Side-chain mutations in a minibinder against an Ssb-like OB fold

The target was an Ssb-like OB-fold domain from a dinoflagellate (Dinophyceae) protein annotated as binding single-stranded DNA. Its site comprised two exposed strand edges, nearby loops and a short helix.

Target sequence: MASQSSTFVKVASIRPDSVHVNAIVKVLSCEAKLQCFVEGGDLSNASRFSRLVVGDETGTVMLQIGIQHHKLCDPGATVVLRGAHVETFCGQIRLGLGRWGRLTPVEDAAFVPNTSNDISAVDYALVAT

Starting binder, 86 residues: GKKKRKYVIEIPEREFMKLSKEEREKFLKEAKEELLKLIKELNGDEEYETEIEKKFLSDEEVKKYKDEYYNKNINKLPGVKLERKN

In silico complex, binder last:
């Protein structure tokens, strides 16, 4: 039985070790991507996903999700993320949903996204504990 | 106006240019067909102003995406954490 946190956080508080991220965010951009790898020229191996920039009044973060969610993610939409996880690649973070996370459209929120604080642009280094 | 939806095909430039002219034309035709199927599936019956971009990726961009594909979640290794560099 999975633990389900009901606590909502602001984008600026998200860290590489954050788990079960719940947040209300607006979609700033959404691109459906067909990422091809030409090794052998076989398109059946292409990756399909949606890459978003989402945010709230505290900042923005990259969100990468399955292509099936693209219908819900037009720019300007407000969505609720529940159970999102943090992925760390090349020292930078992004959010994903994985199998257990959910993205649900909701009524427009009043806040204005803070585009001056992109937490996915922050560089992190490994440090021994 | 109508809501916009953006669809991007990303193609590794170096590997694409290794193909013959005929192979490149076939690849682009097949990629366009796959993208049109995806657009039809996702847009459905709604009227969207659809933007299509074909982006050729540099070697640096390809390496970054390959590292992302195969290198995940190193922050979950025991005995380490990630700290902001700036």
């Amino acid at each position: 039985m999975a633990s389900q946190s009901s606590t909502f956080v602001k984008v600026a508080s998200i860290r590489p070790d954050s788990v079960h991220v719940n947040a209300i965010v607006k979609v700033l951009s959404c691109e459906a991507k067909l990422q091809c790898f030409v090794e052998g020229g076989d398109l059946s191996n292409a990756s399909r996903f949606s890459r978003l920039v989402v945010g709230d009044e505290t900042g923005t973060v990259m969100l990468q999700i399955g292509i099936q969610h693209h219908k819900l993610c037009d720019p300007g939409a407000t969505v609720v993320l529940r159970g999102a996880h943090v992925e760390t690649f090349c020292g930078q973070i992004r959010l994903g949903l994985g199998r257990w996370g959910r993205l649900t459209p909701v009524e427009d929120a009043a806040f204005v996204p803070n585009t001056s604080n992109d937490i996915s642009a922050v560089d992190y280094a490994l440090v021994a504990t | 106006g109508k809501k916009k939806r953006k669809y991007v095909i990303e193609i590794p430039e170096r590997e694409f240019m290794k193909l013959s002219k005929e192979e490149r034309e076939k690849f682009l035709k097949e990629a366009k067909e796959e993208l049109l199927k995806l657009i039809k599936e996702l847009n459905g019956d709604e009227e969207y102003e659809t933007e299509i971009e074909k982006k050729f990726l540099s070697d640096e961009e390809v390496k970054k995406y390959k590292d992302e594909y195969y290198n995940k979640n190193i922050n979950k290794l025991p005995g380490v954490k990630l700290e902001r560099k700036n």

The binder's first strand paired with target A32, L34 and C36, its last strand ran along target D123 to T129, and its helices covered neighbouring surfaces. All structures and binding changes here were computed, and none was measured. Each variant was made from, and compared with, the best design so far, called the reference.

1. V8I with K85R seemed, in the model, to leave affinity intact. Both positions kept their backbone hydrogen bonds to the target, which a conservative substitution need not disturb. I8 added packing on target K33, while R85 gave up target Y124. The starting design remained the reference.

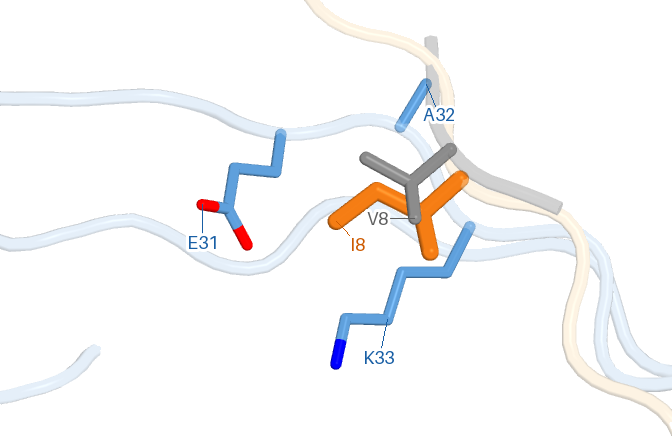
V8I beside target E31, A32 and K33, with the old side chain gray, the new one orange and target residues blue. Each close-up shows one of several predicted models, with close polar atoms joined by dashes; some don't hold up in repeat predictions, and the text doesn't count them.

2. When the binder took on K6G, Y48R, Y65N and K66R, its predicted engagement was severely impaired. No reliable pose emerged. In the reference, binder K6 formed a salt bridge with target E31, and binder Y65 packed on target Q35 and hydrogen-bonded to target R51. Removing those side chains may have been costly, and glycine also tends to loosen a strand.

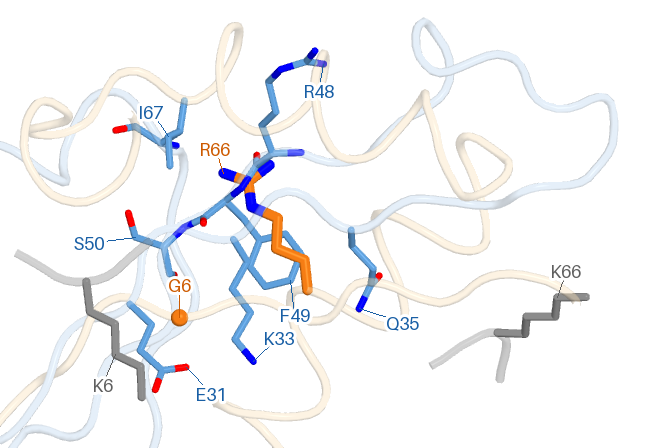
K6G and K66R laid onto the reference pose, with target E31, K33, Q35 and R48.

3. The I11V, P12M, K66Y and K85Y mutations were together neutral for predicted binding and were not kept. M12 gained a backbone hydrogen bond to target C36 but left target V38, and Y66 only grazed target F37. Y85 reproduced the lysine's contacts with target D123, Y124 and A125, suggesting that this position needed no positive charge.

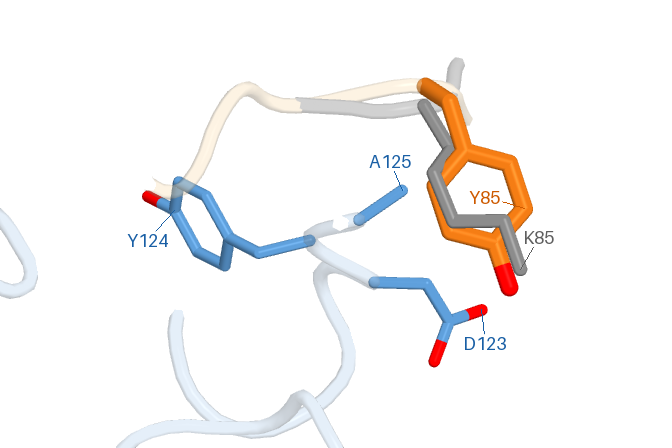
K85Y beside target D123, Y124 and A125.

4. Upon N71Q and N75H, both in the third helix, the complex was predicted to form more readily. Binder N71 had only brushed target F89, whereas Q71 made a backbone hydrogen bond with target T88. H75 kept the bond to the backbone of target P16 and replaced a hydrogen bond to target T88 with packing on E87 and T88. Its ring probably suited this spot by offering both a polar group and a flat face. The pair became part of the reference.

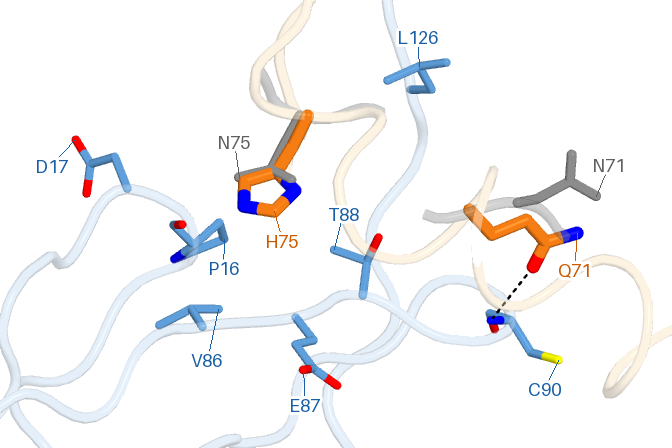
N75H and N71Q near target P16, E87, T88 and C90.

5. E34M with L38E seemed to diminish modelled affinity greatly. In the second helix, M34 lost the salt bridge to target R48. E38 took over that bridge but abandoned the leucine's packing on target I67. Moving the charge to a formerly hydrophobic position was apparently a poor exchange.

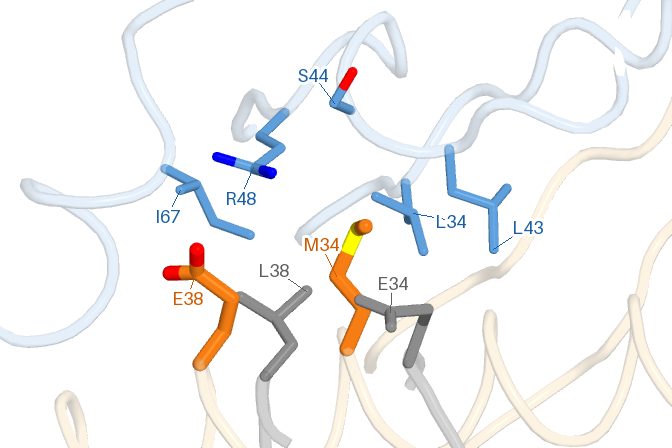
E34M and L38E among target L34, L43, R48 and I67.

6. With E10I and I74W, the binder's engagement was expected to be impaired. I10 preserved strand pairing but could form neither the salt bridge to target K33 nor the hydrogen bond to target Q35. W74 spread from target L126 onto P16 and D17. The added packing presumably did not repay the lost polar bonds.

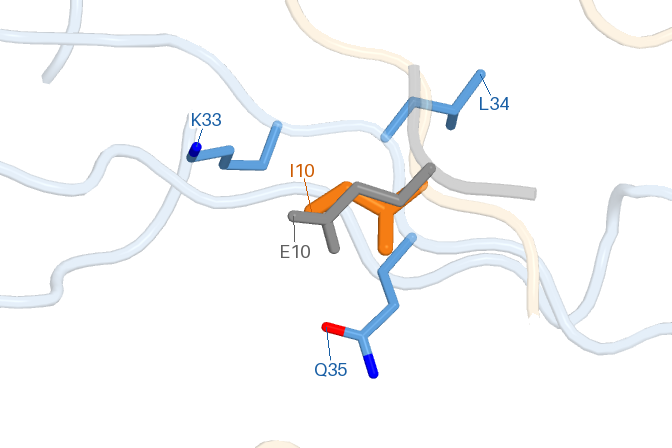
E10I beside target K33, L34 and Q35.

7. The R5W, Y65F, Q71N and K85E mutations hurt predicted binding badly. W5 packed on the target helix but lost the salt bridge to target D74. F65, lacking a hydroxyl, lost the bond to target R51 and shifted to target F37. N71 lost the bond to target T88, while E85 kept its contacts. Several polar anchors thus vanished at once.

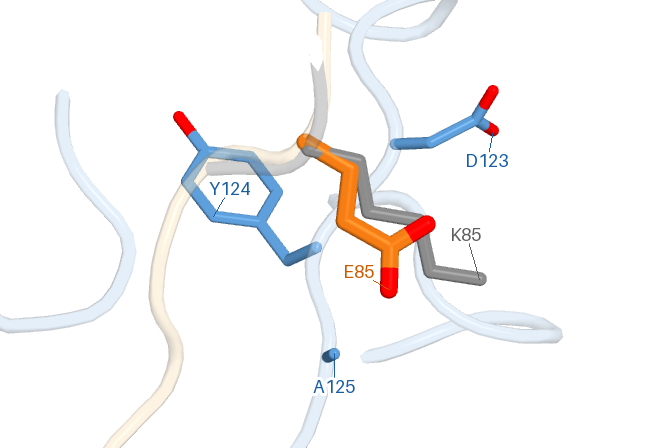
K85E beside target D123, Y124 and A125.

8. Upon I74W and G79H, the complex was predicted to form less readily. H79 retained backbone bonding to target T129, but W74 left target L126 for P16 and D17. Both variants carrying this tryptophan fell behind, hinting that it was too bulky, although it was never tested alone.

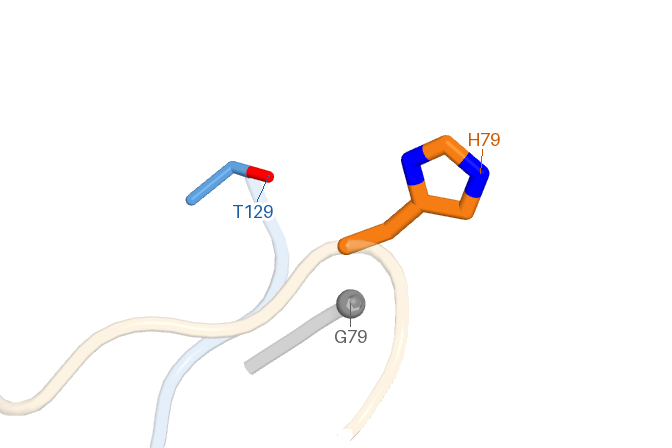
G79H beside target T129.

9. K6R, L35M, K64A and I74V together seemed to enhance computed affinity. R6 preserved the salt bridge to target E31, and the smaller V74 still packed on target L126. A64 kept target F89 while releasing C90. The clearest gain was M35, whose flexible chain packed on target L34 where leucine had scarcely reached. No mutation could be credited alone, and all four entered the reference.

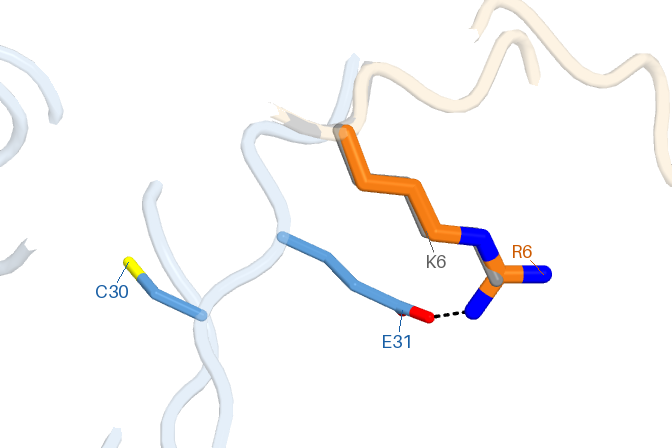
K6R beside target C30 and E31.

10. Once the binder took on E15R, A31G, Y48W and R84L, its predicted engagement was impaired. R15 traded packing on target V38 for a salt bridge to target E39, and W48 packed on target D74. L84 kept target Y124 but lost V122. Glycine at binder position 31 may also have destabilized the second helix, a cost that contacts would not reveal.

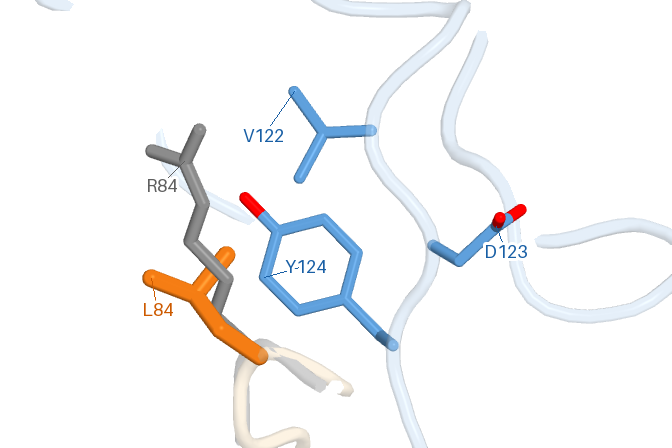
R84L beside target V122, D123 and Y124.

11. The Y48R, Y65F, Q71L and K81T mutations were predicted to hurt binding severely. The model could not place this binder reliably. Phenylalanine lacked the hydroxyl for target R51, and leucine lacked the amide of binder Q71, which in the reference now bonded to the backbone of target C90. These losses offered a plausible, unconfirmed explanation.

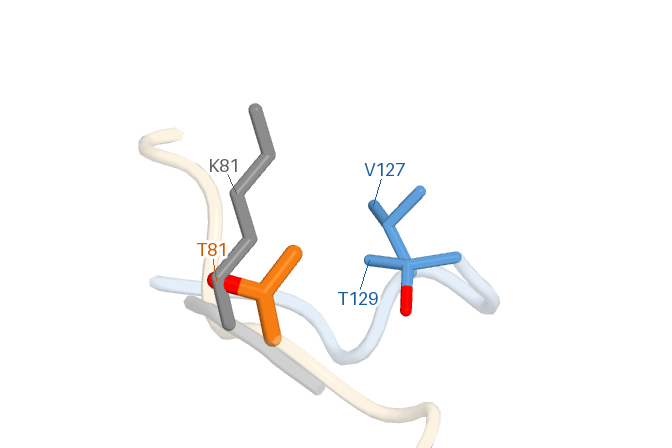
K81T beside target V127 and T129.

12. Upon R5K, E10W, K72Y and K81E, the modelled complex formed far less readily. Its pose was again uncertain. Binder E10 and K72 had formed salt bridges with target K33 and E87 respectively, and uncharged aromatic rings could replace neither, which may have contributed.

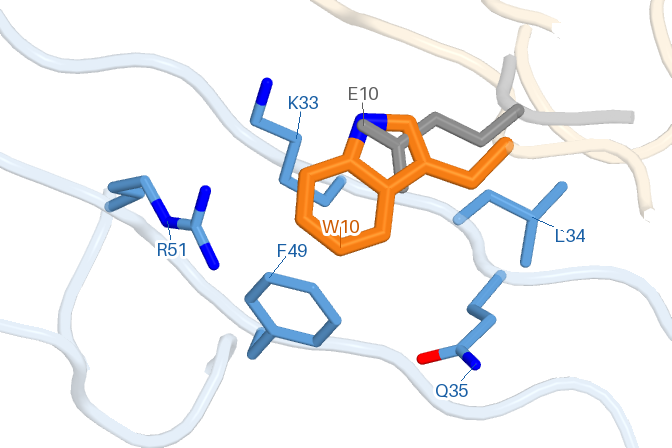
E10W near target K33, Q35, F49 and R51.

13. F16L with K66R seemed to leave predicted affinity intact, and the reference stood. Binder position 16 lay at the fringe of target V38 with either side chain. R66 lost packing on target F37 but kept the lysine's salt bridge to target E39, so either basic residue appeared adequate.

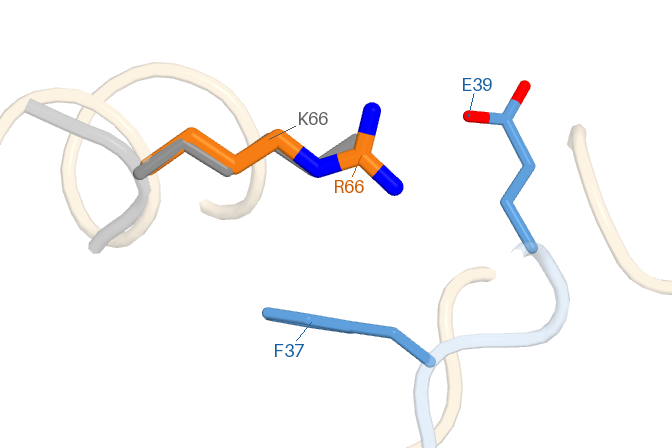
K66R beside target F37 and E39.

14. When the binder took on E25K and E46G, its engagement was expected to be preserved. Neither position touched the target consistently before or after, which probably explained why even a charge reversal was tolerated. Neither mutation was kept.

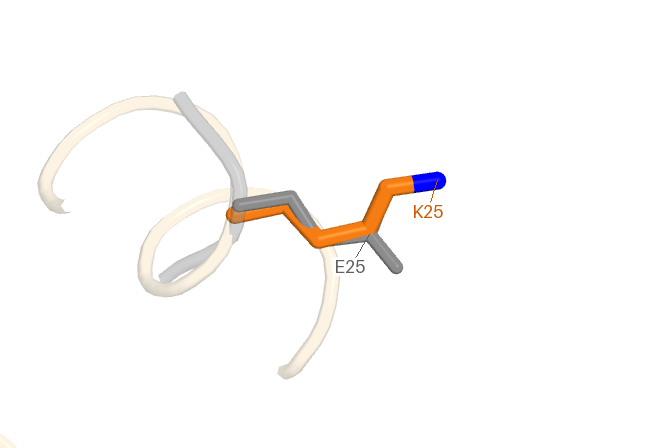
E25K, with no target residue close enough to be drawn.

15. The F27M, Y65I, N73H and K81N mutations hurt predicted binding. M27 kept target V38 and L43 but lost C36. I65 moved to target F37, giving up Q35, F89 and R51. N81 kept its backbone pairing but no longer packed on target V127, and H73 had no stable contact. The two aromatic side chains seemed hard to replace with aliphatic ones.

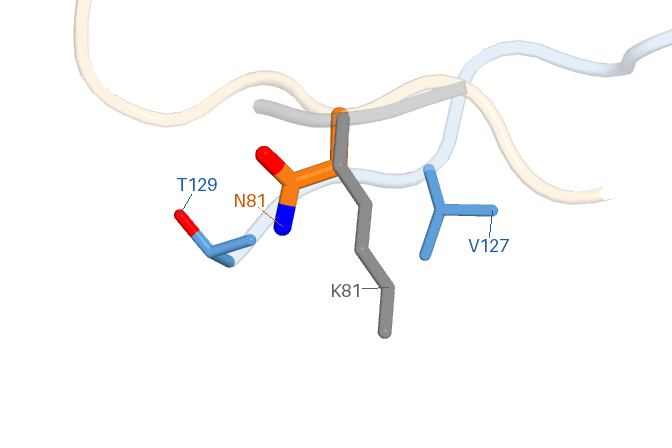
K81N beside target V127 and T129.

16. Upon E15Q, F27L, E30A and G79K, the complex was predicted to form much less readily. Q15 added a hydrogen bond to the backbone of target V38, K79 kept its bonds to target T129, and A30 stayed peripheral. L27, however, held only target V38, losing C36 and L43. Like methionine, leucine probably covered this hydrophobic patch less well than phenylalanine.

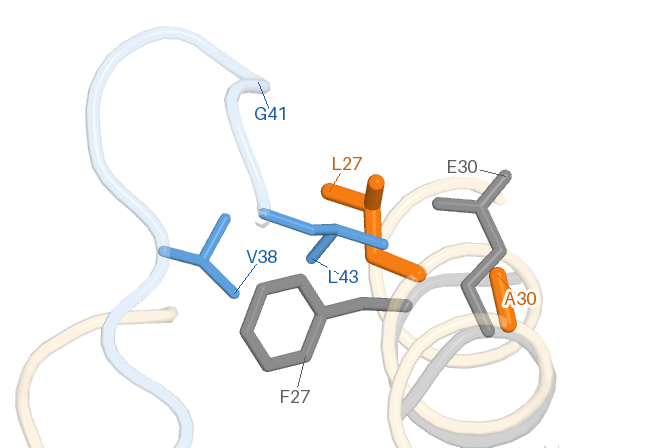
F27L and E30A near target V38, G41 and L43, with the old binder laid onto the new pose.

17. E34F, Y65D, Q71H and R84M seemed to diminish computed affinity sharply. F34 added packing on target L34 but forfeited the salt bridge to target R48. D65 made only a hydrogen bond to target Q35, H71 lost target F89 and C90, and M84 kept its contacts. Again, extra hydrophobic contact apparently failed to offset lost polar partners.

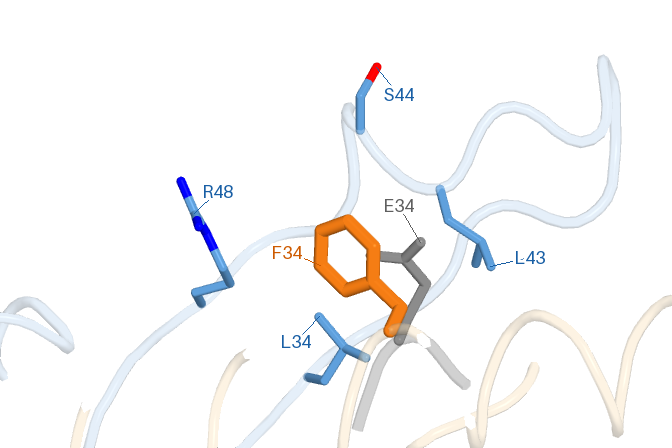
E34F among target L34, L43, S44 and R48.

18. With R5H, P12A, F16L and E83L, the binder's predicted engagement was impaired. H5 hydrogen-bonded to target H70 and D74 but lost the salt bridge to D74 and the bond to the backbone of target K71. A12 gained a backbone bond to target C36, L83 kept its contacts, and F16L had been tolerated earlier. Loss of the arginine was therefore the likeliest cause.

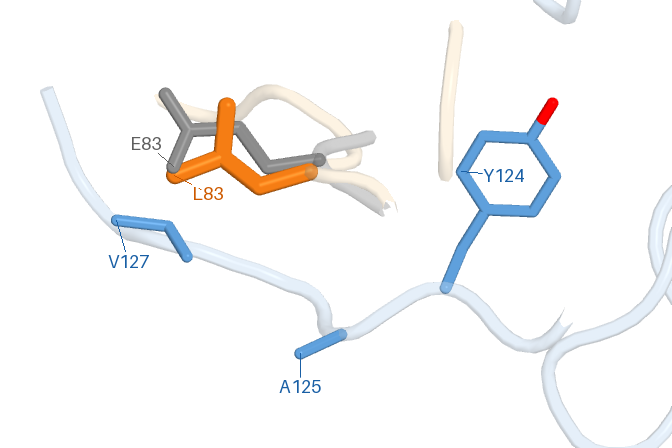
E83L beside target Y124, A125 and V127.

The best design was variant 9, carrying K6R, L35M, K64A, N71Q, I74V and N75H. It was predicted to bind far better than the starting design, with a confidently modelled interface.

Final binder: GKKKRRYVIEIPEREFMKLSKEEREKFLKEAKEEMLKLIKELNGDEEYETEIEKKFLSDEEVKAYKDEYYQKNVHKLPGVKLERKN

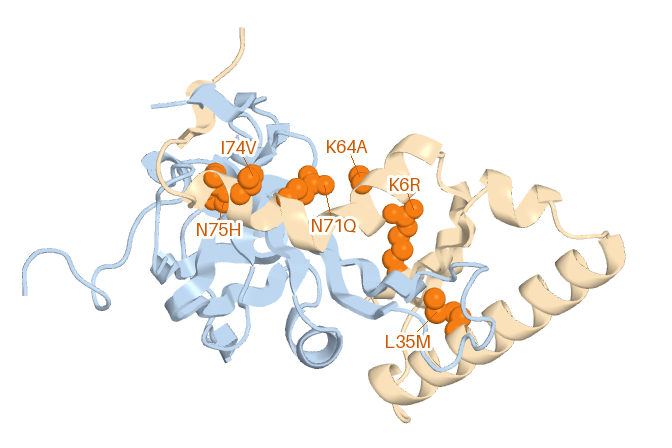
The final complex, with the target pale blue, the binder pale orange and side chains that differ from the start as orange spheres.

The predictions favored a binder that paired with both target strand edges and matched the surrounding charges: R5 against target D74, a basic residue at position 6 against target E31, E10 against target K33 and E34 against target R48. Hydrophobic contact came from binder F27 on target C36, V38 and L43, binder M35 on target L34, and a small branched side chain at position 74 on target L126.

In the third helix, the predictions favored Y65, with both ring and hydroxyl, along with Q71 and H75 beside target T88 and basic residues facing target E39 and E87. Binder positions 25, 46 and 85 appeared tolerant. The changes to avoid were trading salt bridges for hydrophobic bulk, replacing F27 or Y65, and placing tryptophan at position 74. Because mutations always came in groups, each of these preferences remained an inference.